The surface that the binder covered on its target, a DUF3368 domain-containing protein from Acidobacteriota, ran from a helix rich in lysine and arginine, across a loop, to a pair of helices bearing both hydrophobic and charged side chains. The binder was a 71-residue miniprotein of three helices. All structures and binding changes described here were predicted by computation, and none was observed in an experiment.

Target sequence: MKVVIADASCLILLTNLDQLDTLEKLYGEVWITGTVSAEYGLALPSFITIHDPTESSSLTKLLTTLDAGEASSIALALENQGCRIIIDEKKGRRIALTLGLDLTGTLGVLAEAAKLGFIKIDAALVDRLKTLGFRLSDELREEFLSGS

Starting binder: QEERERLANALYEEAFDLKDYYRERGGSSEAVEKAAQLVVELSEILDSDDEERFEEIMEKAEKRLKELKKQ

Computed backbone of the complex, before any changes:
């Protein structure tokens, strides 16, 4: 079973879409840092648990370039070999990829959930994603149009 | 400047989605790695004022992305 670490933007987006339980359906348990929990600001369902990095050196270095939520999440991921991290912001993604972390975004979460039949992606959901500022690539759009 | 950044952002999003697509569907590790490298390079130029590096990456970015889509 792989540890999955989420950031605040993922939780906020999925909450706004009424899709937070999709994380449980895909992964079972999801970890966030205390910093991410504070940024999210809402009560956590039982499948989301708080875990913090234990070493300060990586976190301190990451804080020079990233906000606290992303820095703490990447620091936690570095301590948990084989984990997956969910990040939507470009700089955080670049740093995570450069560090060799297994990474996806919130759209990737939704696409995989739809592929496995846990959710239905319809025009209303696509419109809500666009309203929340997410762009759909041609590949993801084709998957949505063909997957039902 | 704005048009160039818009194109670079569009290519970034396609490369990232393609990376996820191949990873989740059992694509070759080479395809996943090449897509991830393109994501890193596009993110770098979007976050930088290095015009020479920007032109270098953009010159071949569409071709690199199209080759990845053939996988």
């Amino acid at each position: 079973m792989k540890v999955v670490i989420a950031d605040a933007s993922c939780l906020i987006l999925l909450t706004n879409l009424d899709q937070l339980d999709t994380l449980e359906k895909l992964y079972g348990e999801v970890w966030i840092t205390g910093t991410v929990s504070a940024e999210y600001g809402l009560a956590l369902p039982s499948f989301i648990t708080i875990h913090d990095p234990t070493e300060s050196s990586s976190l301190t270095k990451l804080l020079t370039t990233l906000d606290a939520g992303e820095a703490s999440s990447i620091a936690l991921a570095l301590e948990n070999q084989g984990c997956r991290i969910i990040i939507d912001e470009k700089k955080g993604r670049r740093i995570a990829l450069t560090l060799g972390l297994d990474l996806t975004g919130t759209l990737g979460v939704l696409a995989e959930a739809a592929k496995l039949g846990f959710i239905k992606i319809d025009a209303a959901l696509v419109d809500r994603l666009k309203t929340l500022g997410f762009r759909l690539s041609d590949e993801l759009r084709e998957e949505f149009l063909s997957g039902s | 400047q704005e048009e160039r950044e818009r194109l670079a952002n569009a290519l970034y999003e396609e490369a990232f989605d393609l990376k996820d697509y191949y990873r989740e569907r059992g694509g070759s590790s080479e395809a996943v790695e090449k897509a991830a490298q393109l994501v890193v390079e596009l993110s770098e130029i979007l976050d930088s004022d290095d015009e020479e590096r920007f032109e270098e990456i953009m010159e071949k970015a569409e071709k690199r992305l199209k080759e990845l889509k053939k996988q």

Below, positions up to 71 belong to the binder, and every residue with a higher number belongs to the target. Each trial was made on the parent, meaning the best design up to that point, and was compared with it.

Trial 1 combined Y21V, E24G and R25L in the first helix. Y21 had no steady contact, E24 paired with R84 but lay near the like-charged E112, and R25 paired with E143 but lay near K115. With these edits, the binder was predicted to bind better, and they were kept. The pose shifted: V21 packed on L107, L140 and F144, L25 packed on A111 and E143, and G24 sat lightly against the target around G108 and A111. Smaller, uncharged residues probably let the helix settle onto this hydrophobic patch, though no single edit could be credited.

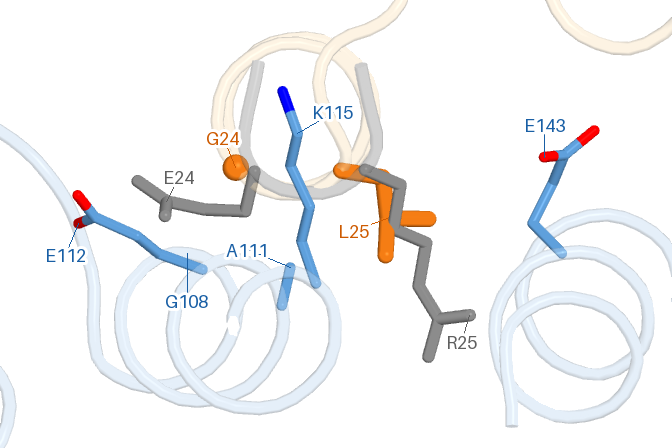
R25L and E24G near A111, E112, K115 and E143, with the old binder laid onto the new pose; old side chains are gray, new ones orange and target residues blue. Only one of the repeated predictions is pictured each time, with dashes for its possible hydrogen bonds; the description keeps to bonds found in a majority of the models.

Trial 2 made Y12F, R23M and L25E. Y12 rested on R94, R23 formed a salt bridge with D102 and a hydrogen bond to the L103 backbone, and L25 lay on A111 and E143. The variant greatly reduced predicted binding and was dropped. F12 spread over R93, R94 and L97, but M23 lost the arginine's polar contacts and E25 put a negative charge beside E143. Either of those last changes could have outweighed the added packing.

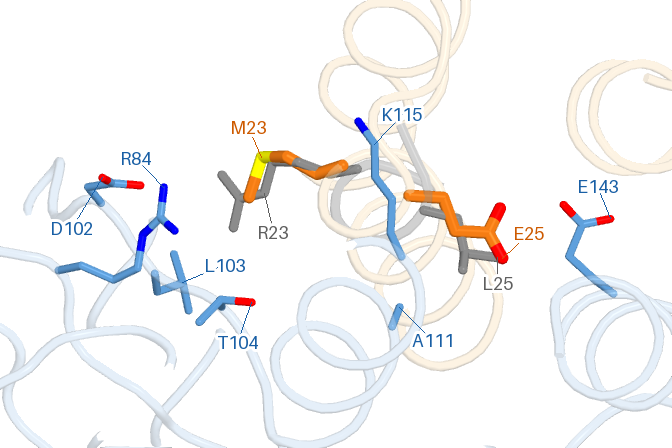
L25E and R23M, with R84, D102, L103, A111 and E143.

Trial 3 was L18W alone, replacing a leucine that packed on L140. Against the parent, it won on predicted affinity and was carried forward. W18 only grazed L140 and E143, so its own contacts did not explain the gain. Elsewhere, Y12 reached L97 and K69 formed a salt bridge with E139, suggesting a small adjustment of the whole interface.

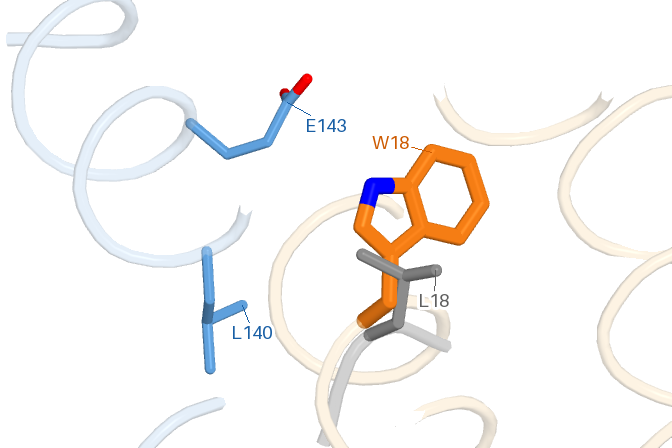
L18W beside L140 and E143.

Trial 4 paired G26Y with D47Q. G26, in the loop after the first helix, brushed K115, while D47, in the second helix, formed a salt bridge with R94. The prediction was a worse binder, so the parent stayed. Y26 packed on E143 and hydrogen-bonded to it, but Q47 made only slight contact with R94 and T98. Losing the charge pair, or the flexibility of a loop glycine, may have cost more than the tyrosine added.

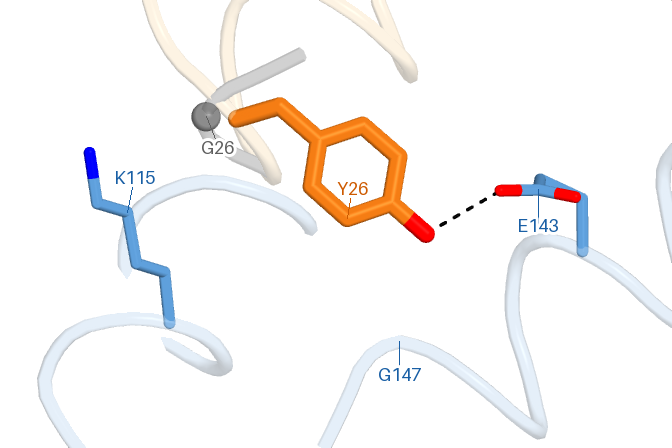
G26Y with K115, E143 and G147.

Trial 5 made E14H, D47N and K69E. E14 sat near the like-charged E139, D47 paired with R94, and K69, in the third helix, paired with E139. So edited, the binder was expected to bind worse, and the variant was discarded. H14 hydrogen-bonded to S137 and N47 to R94, but both salt bridges were gone and E69 now faced E139. The repulsion removed at one position had apparently returned at another.

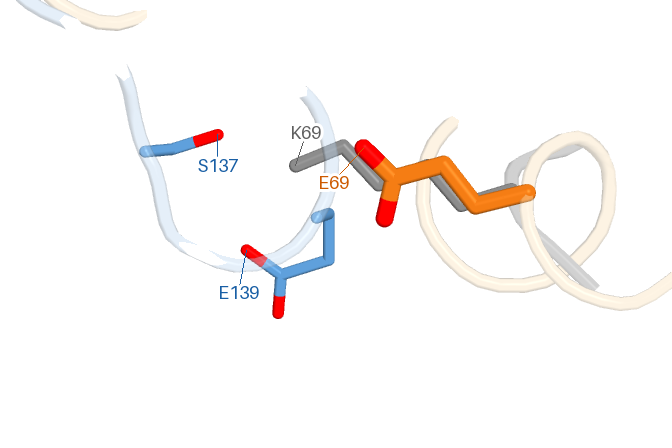
K69E with S137 and E139.

Trial 6 combined Y12F and L46I. Y12 packed on R94 and L97, and L46 on R94. The pair improved predicted binding and entered the parent. I46 kept the leucine's contact, while F12 lay across K90, R93, R94 and L97. Lysine and arginine have long hydrocarbon stems that can cradle a nonpolar ring, which made F12 the likelier contributor, although it was not isolated. The result also suggested that the other edits had caused the loss in trial 2.

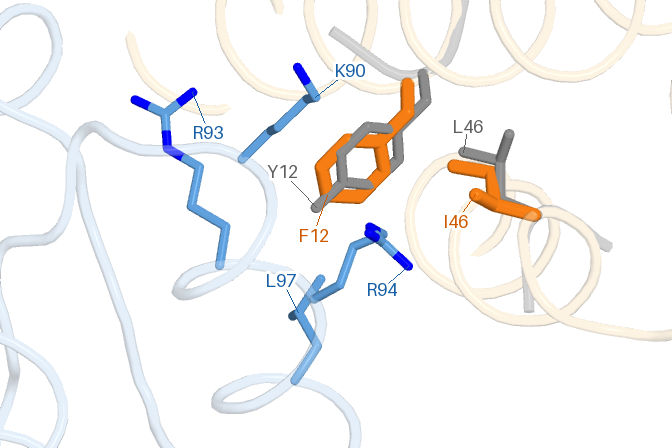
Y12F and L46I with K90, R93, R94 and L97.

Trial 7 was G24L, at a glycine lying lightly against G108, A111, E112 and K115. The variant lost heavily on computed affinity and was set aside. L24 packed on A111 and W18 gained contacts, but V21 came away from L107 and A111. The helix seemed to need a very close approach here, and a leucine probably propped it away from the surface.

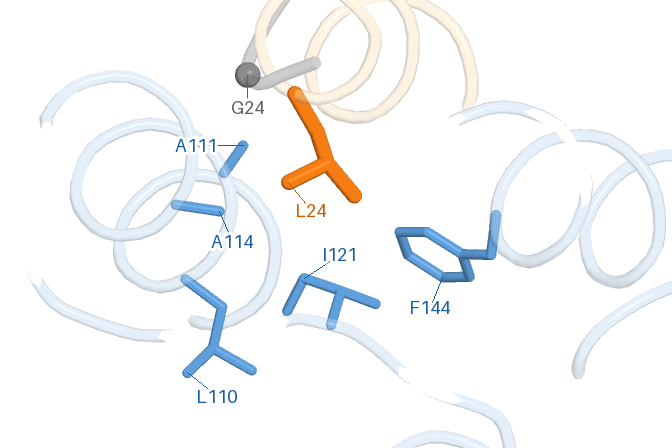
G24L with L110, A111, A114 and F144, the old binder laid onto the new pose.

Trial 8 made V39T and S43N in the second helix, where V39 grazed L97 and S43 packed on R94. The model gave essentially no change in binding, and neither edit was kept. T39 remained marginal, while N43 hydrogen-bonded to R94 and T98 and packed on R94 and L97. Exposed hydrogen bonds often merely replace bonds to water, which may explain why they bought nothing.

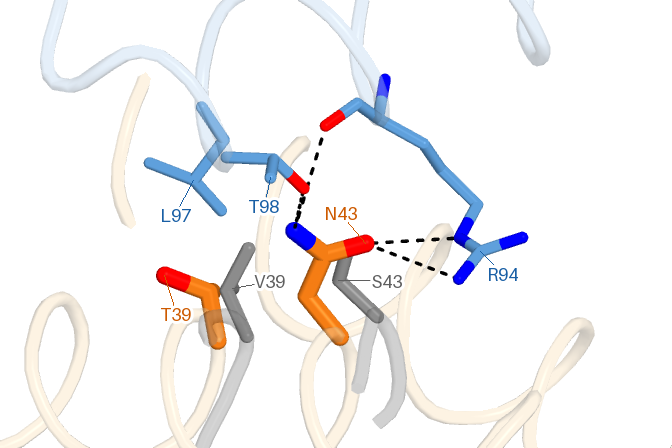
S43N and V39T with R94, L97 and T98.

Trial 9 brought together N9E, K19W and G27R. N9 packed on K90, K19 brushed L103, and the loop residue G27 had no steady partner. With all three in place, the binder was predicted to bind better and became the parent. E9 added a salt bridge to K90, and R27 paired with E143 and hydrogen-bonded to S146. W19 still hardly met L103, while W18 now packed on E139, L140 and E143. Complementary charges at both ends of the helix were a plausible cause, but the credit could not be divided.

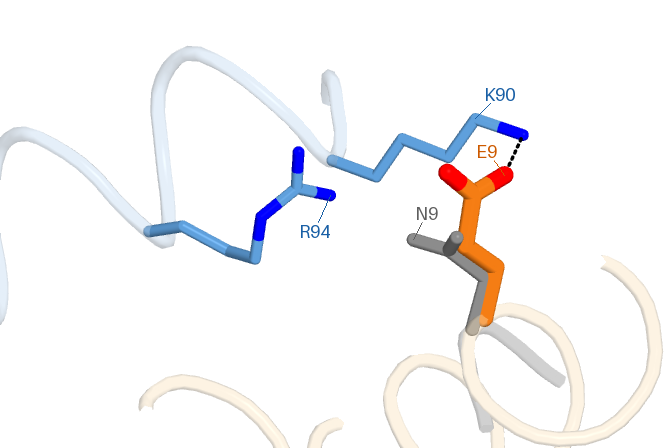
N9E with K90 and R94.

Trial 10 made E5K, D20A and S43N. E5 had no steady contact, and S43 rested on R94. D20 packed against the target's central loop, hydrogen-bonding to T104 and the backbone of G105 and G108. The variant left predicted binding about where it was and was not adopted. K5 stayed out of contact, A20 only skimmed the loop, and N43 repeated its earlier bonds. D20 may have been worth less than it looked, since burying a carboxylate is costly, or the other edits may have masked its loss.

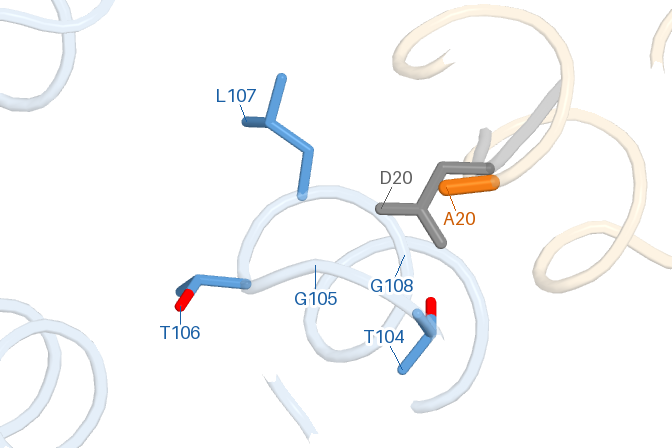
D20A with T104, G105, L107 and G108.

Trial 11 was F12I, replacing the ring that spanned K90, R93, R94 and L97. Against the parent, it lost by a wide margin on predicted affinity and was rejected. I12 reached only R94, and the D47 salt bridge with that arginine disappeared. Hydrophobicity alone was evidently insufficient: the site seemed to need the reach and flat face of an aromatic ring.

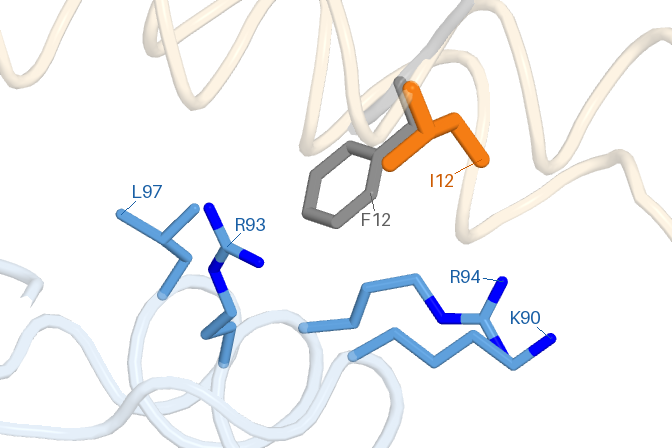
F12I with K90, R93, R94 and L97.

Trial 12 was V40E, at a position with no steady contact in the parent. The computed result was no real change in binding, and the parent stood. E40 found no partner either, so its charge was presumably too far from the basic helix to matter.

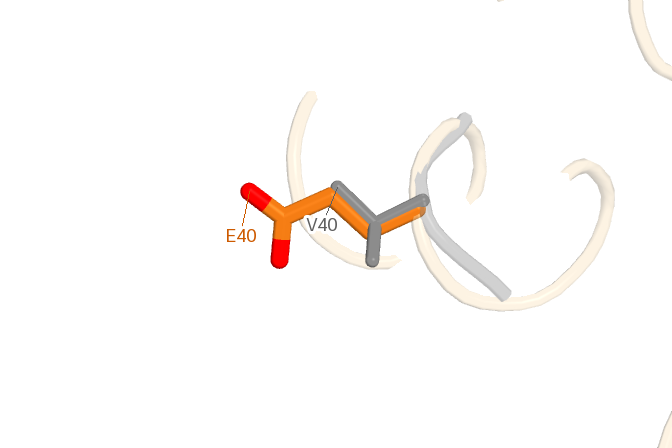
V40E, with no target residue close enough to be drawn.

Trial 13 was E13M, at a glutamate that packed on K90 and formed a salt bridge with R93. With methionine there, the binder was expected to bind about equally well, and the edit was not retained. M13 packed on both K90 and R93. Contact with their hydrocarbon stems may have made up for the lost charge pair.

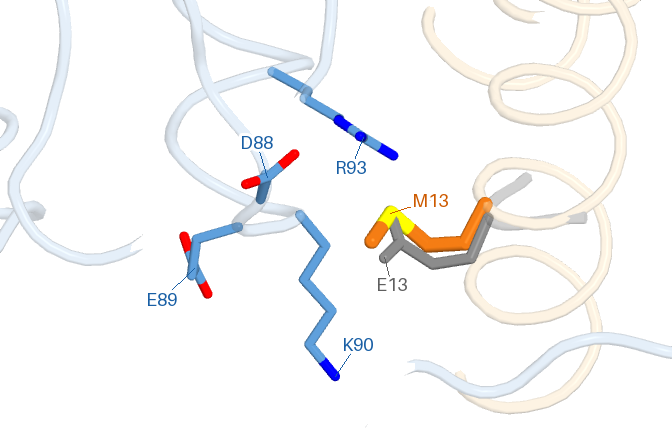
E13M with D88, E89, K90 and R93.

Trial 14 made Y22N, G24H and L25R. Y22 packed on E143, G24 lay close over G108 and A111, and L25 packed on A111, E143 and G147. The variant reduced modelled binding and was dropped. N22 scarcely reached E143, H24 packed on G108, A111 and E112, and R25 bonded to E143 and S146. W18, however, lost its packing on E139, L140 and E143. Bulk at position 24 was again a suspect, though the other edits may have contributed.

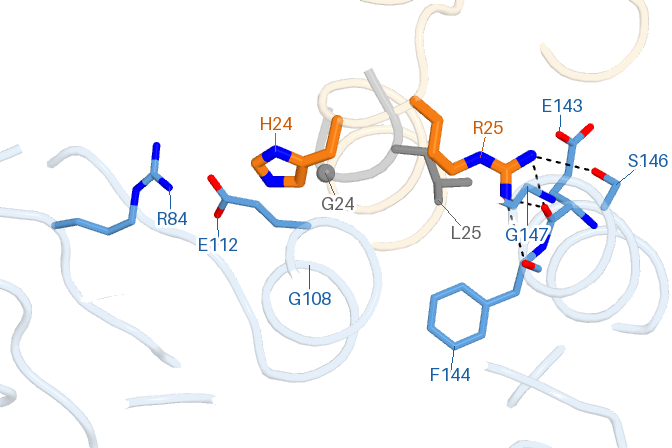
L25R and G24H with G108, E112, E143, S146 and G147.

Trial 15 combined F16W, D20N and L25A. F16 packed on R93, L103 and T104, D20 bonded to the central loop, and L25 covered A111, E143 and G147. The variant fell far behind the parent in predicted affinity and was discarded. W16 traded T104 for L97, N20 lost its bond to G108, and A25 made only glancing contacts. The E9 and D17 salt bridges to K90 and R93 also vanished. A larger ring may have unseated the helix while the alanine left the hydrophobic patch uncovered.

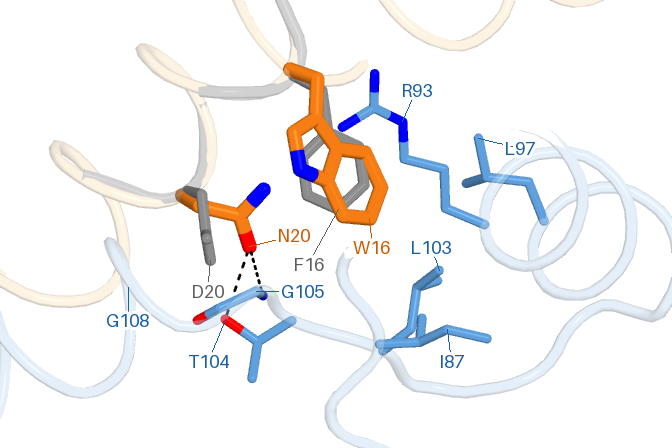
D20N and F16W with R93, L97, L103, T104, G105 and G108.

Trial 16 made E13Y, Y22W and R23V. E13 touched K90 and paired with R93, Y22 packed on E143, and R23 held D102 and the L103 backbone. The prediction was a much worse binder, and the parent remained. Y13 hydrogen-bonded to the D88 backbone and W22 to E143, but V23 lost the arginine's contacts and E9 let go of K90. As in trial 2, removing R23 accompanied a large loss, although it was never changed alone.

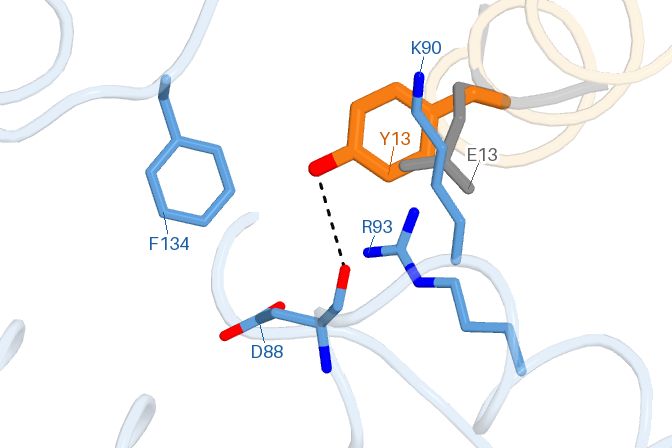
E13Y with D88, K90, R93 and F134.

The best design overall came from trial 9 and carried N9E, Y12F, L18W, K19W, Y21V, E24G, R25L, G27R and L46I. It was predicted to bind far better than the start, with a confidently modelled interface.

Final binder: QEERERLAEALFEEAFDWWDVYRGLGRSSEAVEKAAQLVVELSEIIDSDDEERFEEIMEKAEKRLKELKKQ

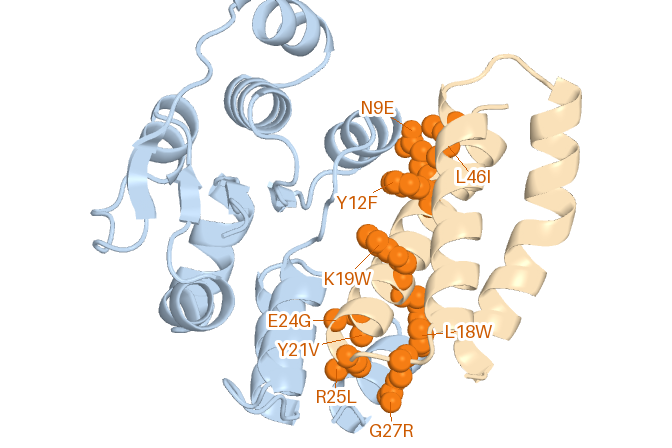
The final complex, with the target pale blue, the binder pale orange and side chains that differ from the start as orange spheres.

The predictions favored a binder whose first helix lay close along the target and carried most of the interface. The clearest preferences, each tested by a single edit, were an aromatic ring at 12 over K90, R93, R94 and L97, tryptophan over leucine at 18 near L140, and glycine at 24. Edits made in groups suggested keeping phenylalanine at 16, a compact hydrophobic residue at 21 against L107, L140 and F144, and leucine at 25 over A111. They also favored matched charges around this core: acids at 9 and 47 for K90 and R94, and bases at 23, 27 and 69 for D102, E143 and E139. Positions 13, 39, 40 and 43 tolerated some substitutions, as perhaps did 20. The changes to avoid were bulk at 24, a short branched side chain at 12 and, less certainly, loss of R23 or an added acid facing E139 or E143.